HspQ is a small heat shock protein from bacteria of the phylum Pseudomonadota. The site considered here comprised one of its β-strands, the neighbouring loops and a nearby helical segment.

Target sequence: MPTGVIDKPRQAKFKIGQVVRHRIHPFRGVIFDVDPTFSNTDEWYESIPVEMRPAKDQPFYHLFAENEVTEYIAYVSEQNLLPDTSGDPIRHPQVDEVFDKDGEGNYRVKRSGLH

Starting minibinder, 94 residues: ELFGYKIIPELDEDGNAILILYVDGIQLHIDLDYKMESFIKKNGFESVEEALDDFIEFLYENFLAMFAGYKNLDDEVYEEFREKLRDFFKKIRQ

A model of the two together, with the target as the first chain:
């Protein structure tokens, strides 16, 4: 069998609509976009201390994110994410604009999303 | 030398006020217009001008400080944050 990528550059662990949590910081979010490899600026990448700097050859995810206090959009490397199986809803105001919840609590992109 | 944070308030391509933060290996995007509107309503302010200093402290505490707080940020970081945000709001709201 070929070792190629299915519909992502390599081996994306997570998909749009999946809820994830940060490995270190107490926040979680739902993925709304995926960069197959690092696609942000060198300025941002170089702001990360060398010992914590993620590999560029991995997926990076855009999250509608929340912590206990508030919500925001976060950009996070795959290596810093874990699955979140809590089942709790994500409070970010844009979630309901982009996603429907299916009958099992998973998020699915709206087919006509902007009606 | 690299440093562990950056504070970038700006207007996006649609003219919306956003704050981009680099902190502890994370990039955050915060919708400043939405957050200010919510903050004013929740706290009973009558205007952006009335709310501004409290709003900046709210942003600092809940984003920059929270993500870096266990690293003991000093007053110089807060002053940088405050000055950048005040300057930004002065520029865009007159």
């Amino acid at each position: 069998m070929p070792t190629g990528v299915i519909d992502k550059p390599r081996q994306a662990k997570f998909k749009i609509g999946q809820v994830v949590r940060h490995r270190i910081h107490p926040f979680r979010g739902v993925i709304f976009d995926v960069d197959p490899t690092f696609s942000n600026t060198d300025e941002w990448y170089e702001s990360i201390p060398v010992e914590m700097r993620p590999a560029k050859d991995q997926p990076f995810y855009h999250l509608f994110a929340e912590n206990e206090v508030t919500e925001y959009i976060a950009y996070v490397s795959e290596q810093n994410l874990l699955p979140d199986t809590s089942g709790d809803p994500i409070r970010h105001p844009q979630v309901d604009e982009v996603f429907d919840k299916d009958g099992e609590g998973n998020y699915r992109v709206k087919r006509s999303g902007l009606h | 030398e690299l440093f562990g944070y950056k504070i970038i308030p700006e207007l996006d391509e649609d003219g919306n006020a956003i704050l981009i933060l680099y902190v502890d290996g994370i990039q955050l995007h915060i919708d400043l217009d939405y957050k200010m509107e919510s903050f004013i309503k929740k706290n009973g302010f009558e205007s952006v001008e009335e709310a501004l200093d409290d709003f900046i402290e709210f942003l600092y505490e809940n984003f920059l400080a929270m993500f870096a707080g266990y690293k003991n940020l000093d007053d110089e970081v807060y002053e940088e944050f405050r000055e950048k945000l005040r300057d930004f709001f002065k520029k865009i709201r007159q």

Nothing was measured in the laboratory; every structure and every effect came from computational prediction. Each round was compared with the incumbent, the best design up to that point.

## Round 1: D24N+S38K

The binder's Asp24 lay in a loop and Ser38 in its first helix. Their contacts were unknown because the starting design could not be reliably placed on HspQ. Predicted affinity fell with D24N+S38K, and the pair was dropped. The variant's placement was also uncertain, leaving no structural explanation.

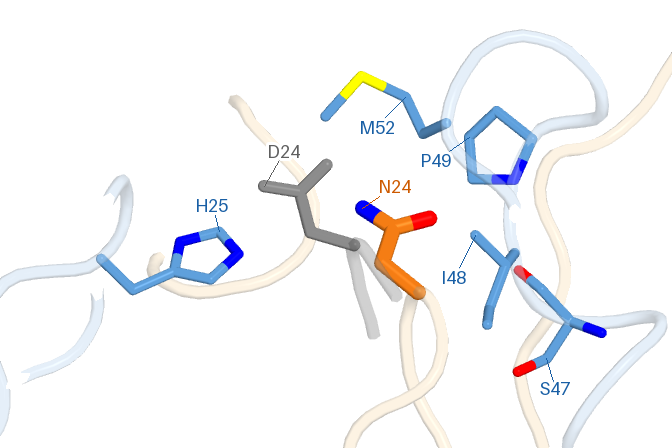
D24N near target His25, Ser47, Ile48, Pro49 and Met52, with the old side chain gray, the new one orange and target residues blue. Throughout, dashed lines are the polar contacts of just the one model drawn; a bond that most other predictions lack is treated as absent in the text.

## Round 2: K35Q

K35Q replaced a first-helix lysine whose contacts were likewise unresolved. It was computed to be favorable and was kept. The binder now adopted a defined position, with Gln35 hydrogen-bonding to target Thr70 and the Glu71 backbone. An amide, able both to donate and to accept hydrogen bonds, probably suited these partners better than lysine.

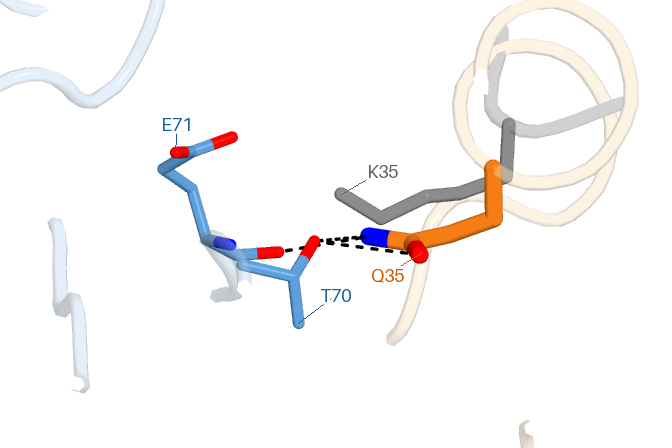
K35Q beside target Thr70 and Glu71.

## Round 3: D24N

In the incumbent, Asp24 hydrogen-bonded to target His25. D24N alone lowered predicted affinity and was discarded. The complex lost its defined arrangement, suggesting that the histidine was better partnered by a carboxylate than by a neutral amide.

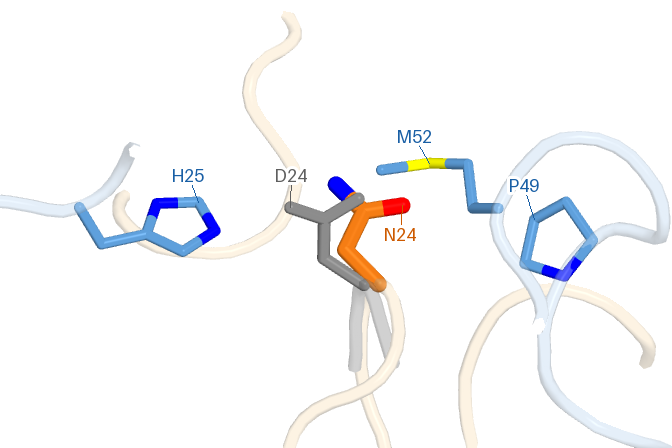
D24N with target His25, Pro49 and Met52.

## Round 4: I26M+D53E

Ile26, on the binder's third strand, rested against target His22, His25 and Phe27, while second-helix Asp53 had no persistent contact. Predicted affinity rose, and I26M+D53E was carried forward. Met26 lay against target Phe27 and Val76, and binder Gly4 gained a backbone hydrogen bond to target Ser47, although binder Gln27 lost target Asn40 and Trp44. Since Glu53 remained unengaged, methionine was the likelier contributor.

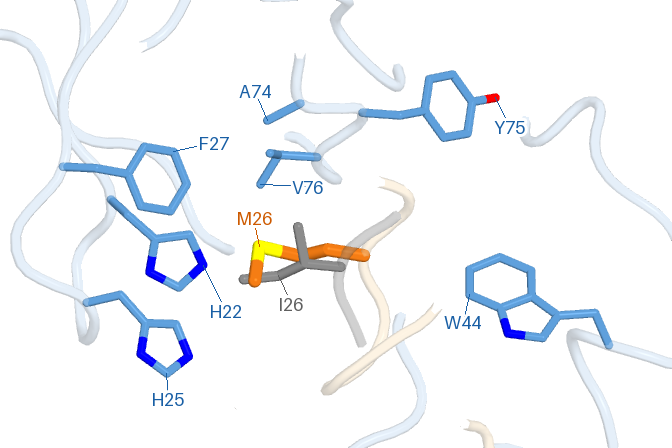
I26M among target His22, His25, Phe27 and Val76.

## Round 5: G4F+Q35S

G4F+Q35S altered the loop glycine bonded to target Ser47 and the glutamine bonded to target Thr70 and Glu71. The pair was computed to be unfavorable and was set aside. Phe4 touched target Ser47, Ile48 and Pro49 but lacked the backbone bond, while Ser35 made no lasting contact. Serine was perhaps too short, though either replacement could have been responsible.

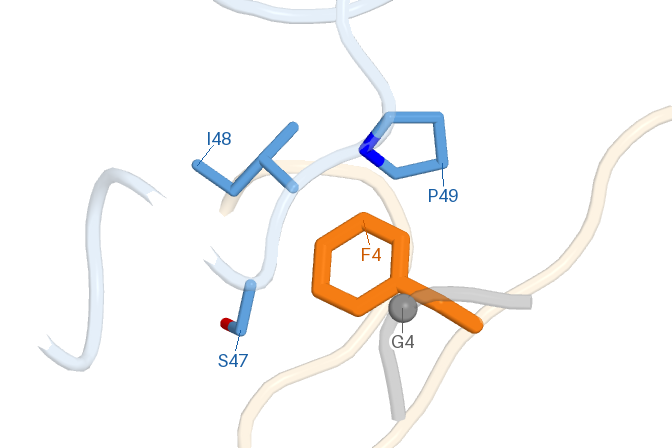
G4F near target Ser47, Ile48 and Pro49, with the old binder superimposed on the new pose.

## Round 6: I30L+F63E

The binder's third-strand Ile30 grazed target Tyr72, and its second-helix Phe63 contacted target Thr70 and Tyr72. With I30L+F63E, predicted affinity was essentially unchanged, so the incumbent stood. Both new residues met Tyr72, and Glu63 hydrogen-bonded to Thr70. Losses elsewhere, including the backbone bond to target Ser47, may have offset such gains.

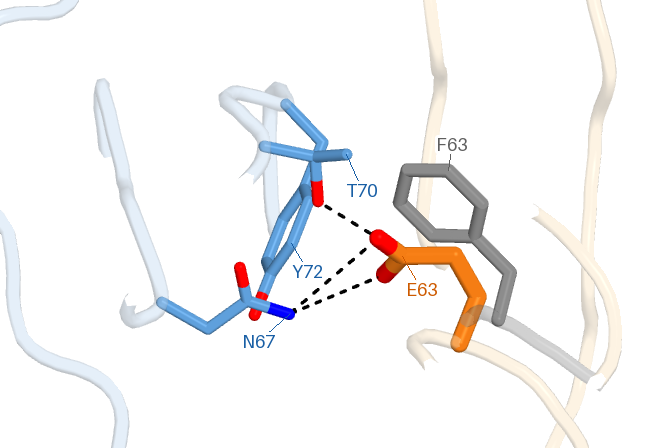
F63E with target Asn67, Thr70 and Tyr72.

## Round 7: Y22F+F67Y

Y22F+F67Y removed one hydroxyl and added another. The binder's second-strand Tyr22 had touched target Trp44 and hydrogen-bonded to Asn40; its second-helix Phe67 had lain against target His25, Phe27 and Tyr72. Predicted affinity rose, giving a new incumbent. Both rings kept their packing, and binder Tyr70 reached target Met52. Phe22 gave up its hydrogen bond, whereas Tyr67 gained bonds to target Asn67 and Tyr72, plausibly a profitable exchange.

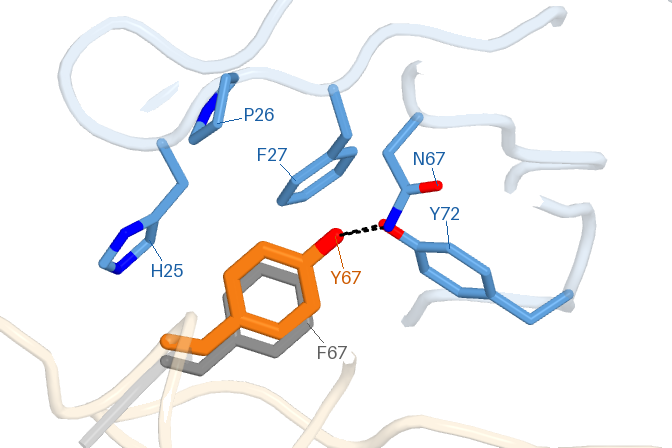
F67Y among target His25, Pro26, Phe27, Asn67 and Tyr72.

## Round 8: M26I

M26I restored isoleucine where methionine had contacted target His25, Phe27 and Val76. Predicted affinity fell sharply, and Met26 stayed. Ile26 touched target His22 instead of Val76, and binder Tyr70 lost target Met52. This isolated position 26, where a long, flexible chain apparently reached a surface that a β-branched one could not.

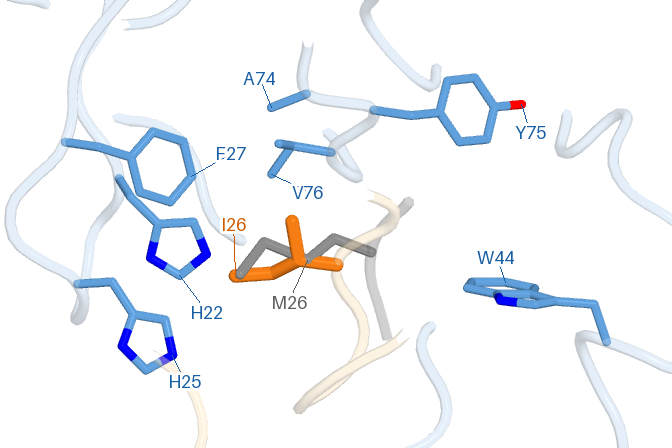
M26I among target His22, His25, Phe27 and Val76.

## Round 9: D24N+M26I+K91E

These replacements affected the aspartate bonded to target His25, the methionine reaching target Val76, and third-helix Lys91, which had no stable contact. The combination was computed to be strongly unfavorable and was rejected. Asn24 lost the histidine bond and only brushed target Met52, Ile26 again missed Val76, and Glu91 found no partner. The first two replacements, each unfavorable alone, probably sufficed to explain the decline.

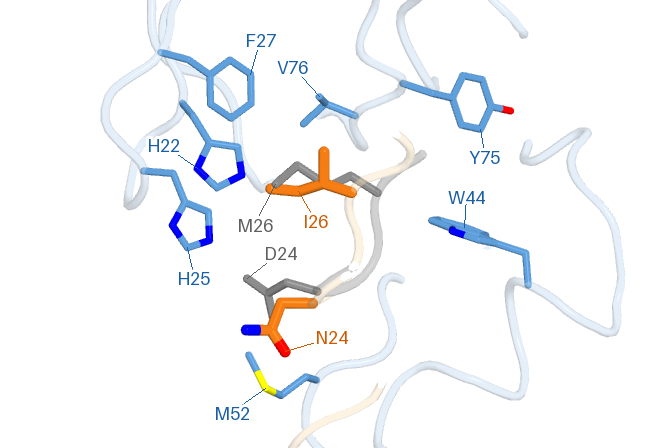
M26I and D24N with target His22, His25, Phe27, Met52 and Val76.

## Round 10: Q27M+H29V+K42V

The binder's third-strand Gln27 and His29 paired through their backbones with target Tyr75 and Ile73, respectively. Gln27 also hydrogen-bonded to target Asn40 in this incumbent, and first-helix Lys42 skimmed target Val69. The triple replacement reduced predicted affinity and was not retained. Strand pairing survived, but Met27 lacked the Asn40 bond and Val42 made no regular contact. The missing polar bond may have mattered, though it was not tested separately.

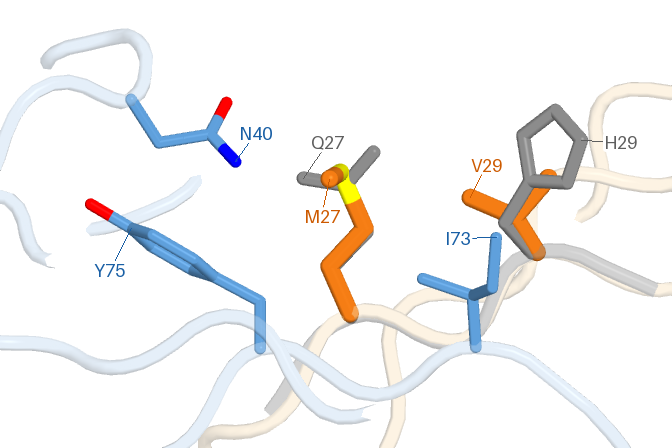
Q27M and H29V beside target Asn40, Ile73 and Tyr75.

## Round 11: L28M+S38K

The binder's third-strand Leu28 sat against target Tyr72 and Ala74, while its Ser38 had no consistent partner. Predicted affinity fell steeply with L28M+S38K, leaving the incumbent in place. Met28 lost Ala74, and Lys38 formed a salt bridge with target Glu71 but approached target Arg91. Poorer packing, repulsion between positive charges, or both could have outweighed the bridge.

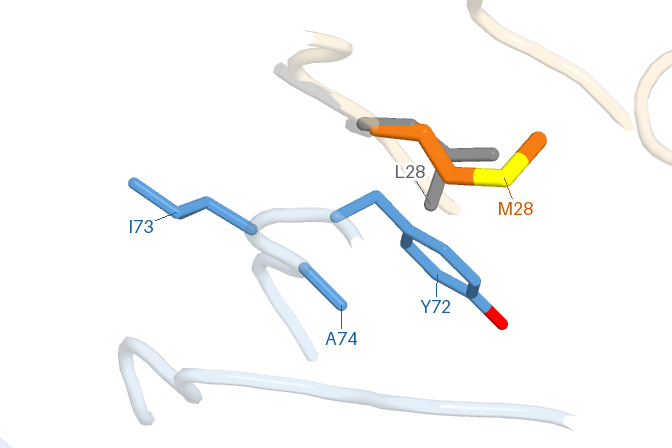
L28M against target Tyr72, Ile73 and Ala74.

## Round 12: F22M+L28A

F22M+L28A removed the ring contacting target Asn40 and Trp44 and shortened the leucine covering target Tyr72 and Ala74. Computed to be highly unfavorable, it was abandoned. The binder could no longer be placed with confidence, possibly because too much nonpolar packing had been removed.

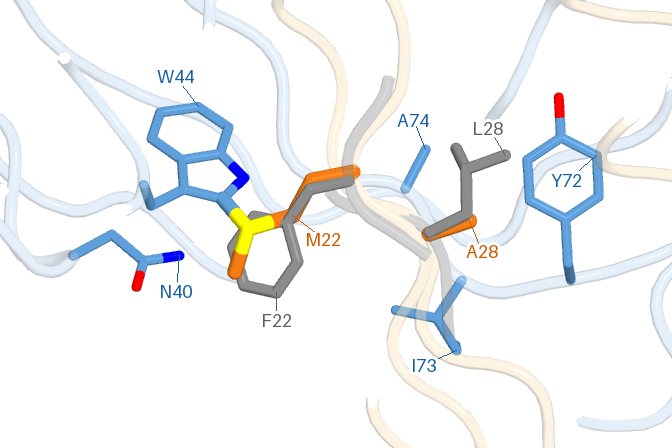
L28A and F22M with target Asn40, Trp44, Tyr72 and Ala74.

## Round 13: F22I+H29I+F63L

Before these replacements, binder Phe22 contacted target Asn40 and Trp44, binder His29 paired with target Ile73, and binder Phe63 touched target Thr70 and Tyr72. Predicted affinity rose, and all three were adopted. Ile22 retained Trp44, Ile29 the backbone pairing, and Leu63 Tyr72. Binder Phe58 reached Thr70, while binder Gln35 exchanged its Thr70 bond for one to the target's Glu71 side chain. Aliphatic residues may have fitted more comfortably, and isoleucine favors strands, but no single replacement could be credited.

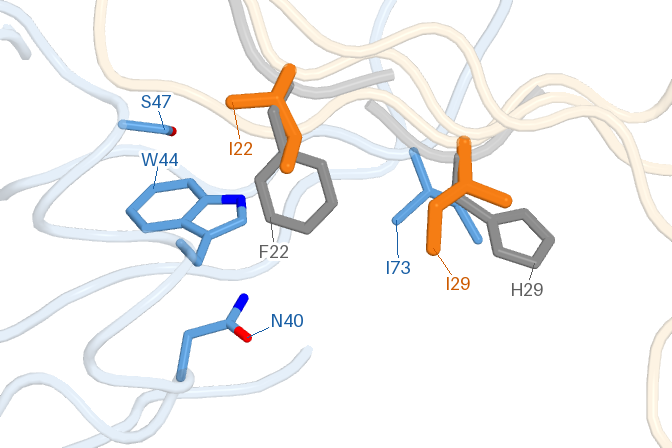
F22I and H29I near target Asn40, Trp44, Ser47 and Ile73.

## Round 14: Y67V

Binder Tyr67 contacted target His25, Phe27 and Tyr72 and hydrogen-bonded to target Asn67 and Tyr72. Y67V was computed to be unfavorable, so tyrosine remained. Valine kept only the His25 contact, presumably because it lacked both the ring's reach and its hydroxyl.

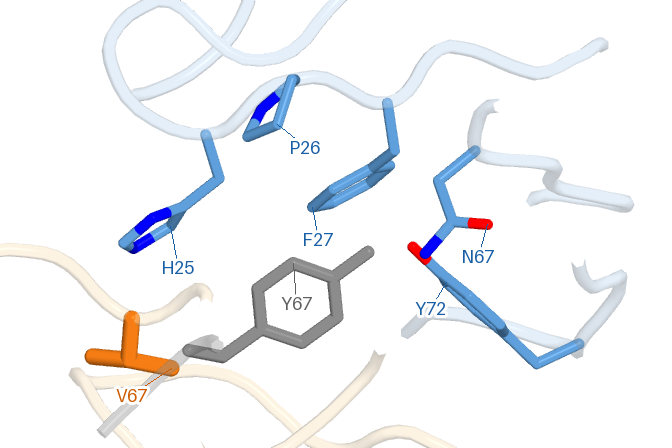
Y67V among target His25, Pro26, Phe27, Asn67 and Tyr72.

## Round 15: L63Y

L63Y enlarged the second-helix leucine resting on target Tyr72. A large fall in predicted affinity followed, and leucine was retained. Tyr63 hydrogen-bonded to target Thr70 and the Glu71 backbone, but binder Gln35 lost its bond to that backbone, and binder Phe58 and Met66 lost target Val69 and Pro26, respectively. The new bonds seemed to come at the expense of neighbouring contacts.

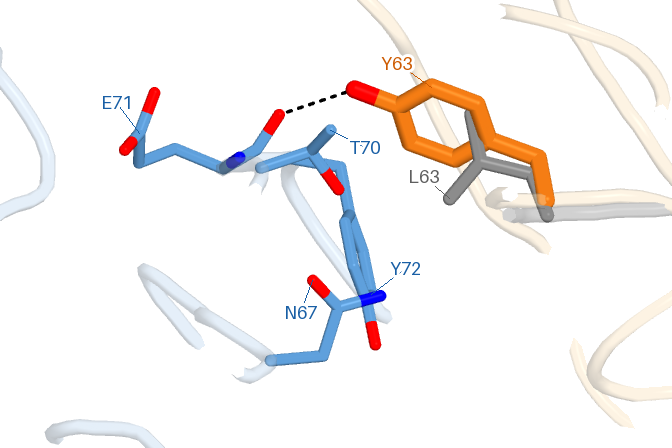
L63Y with target Asn67, Thr70, Glu71 and Tyr72.

## Round 16: L28Y

L28Y introduced a ring where leucine met target Tyr72 and Ala74. Predicted affinity dropped substantially, and the incumbent was unchanged. No reliable arrangement emerged for the variant, perhaps because tyrosine was too bulky to fit beside the paired strands.

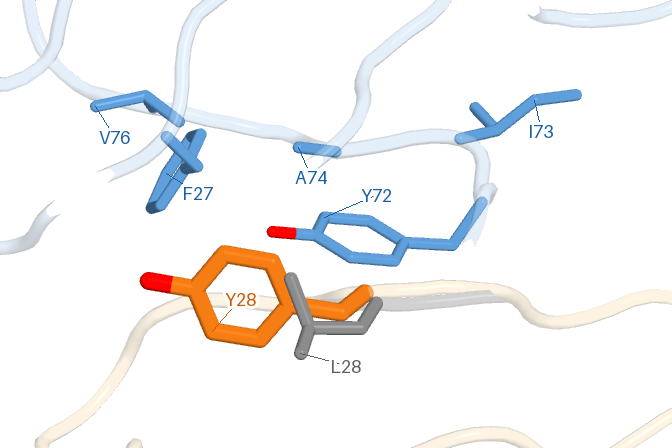
L28Y superimposed on the earlier design's pose, near target Phe27, Tyr72, Ala74 and Val76.

## What the predictions favored

The best design came from round 13 and carried Y22I+I26M+H29I+K35Q+D53E+F63L+F67Y. Its predicted affinity was far above that of the start, and its interface was confidently modelled.

Final sequence: ELFGYKIIPELDEDGNAILILIVDGMQLIIDLDYQMESFIKKNGFESVEEALEDFIEFLYENLLAMYAGYKNLDDEVYEEFREKLRDFFKKIRQ

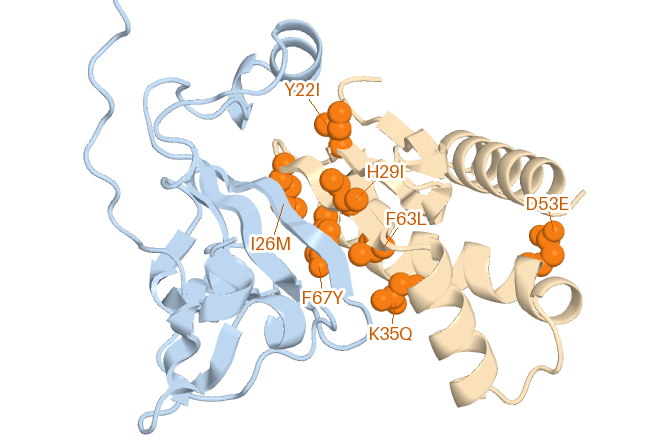
The final complex, with HspQ pale blue, the binder pale orange and side chains that differ from the start as orange spheres.

The predictions favored a binder strand paired through positions 27 and 29 with target Tyr75 and Ile73, presenting a long, flexible Met26 toward target Phe27 and Val76 and a medium-sized Leu28 toward target Tyr72 and Ala74. Around this core they favored a carboxylate at binder position 24 for target His25, a glutamine at 35 for target Glu71, and a tyrosine at 67 combining packing with hydrogen bonds. Aliphatic residues at 22, 29 and 63 were supported only as a group.

The predictions argued against asparagine at binder position 24, isoleucine at 26, valine at 67 and tyrosine at 28 or 63. Every variant that replaced Leu28 fared far worse, although only tyrosine was tried alone. Added hydrogen bonds or salt bridges brought no predicted benefit in several designs that also lost established contacts.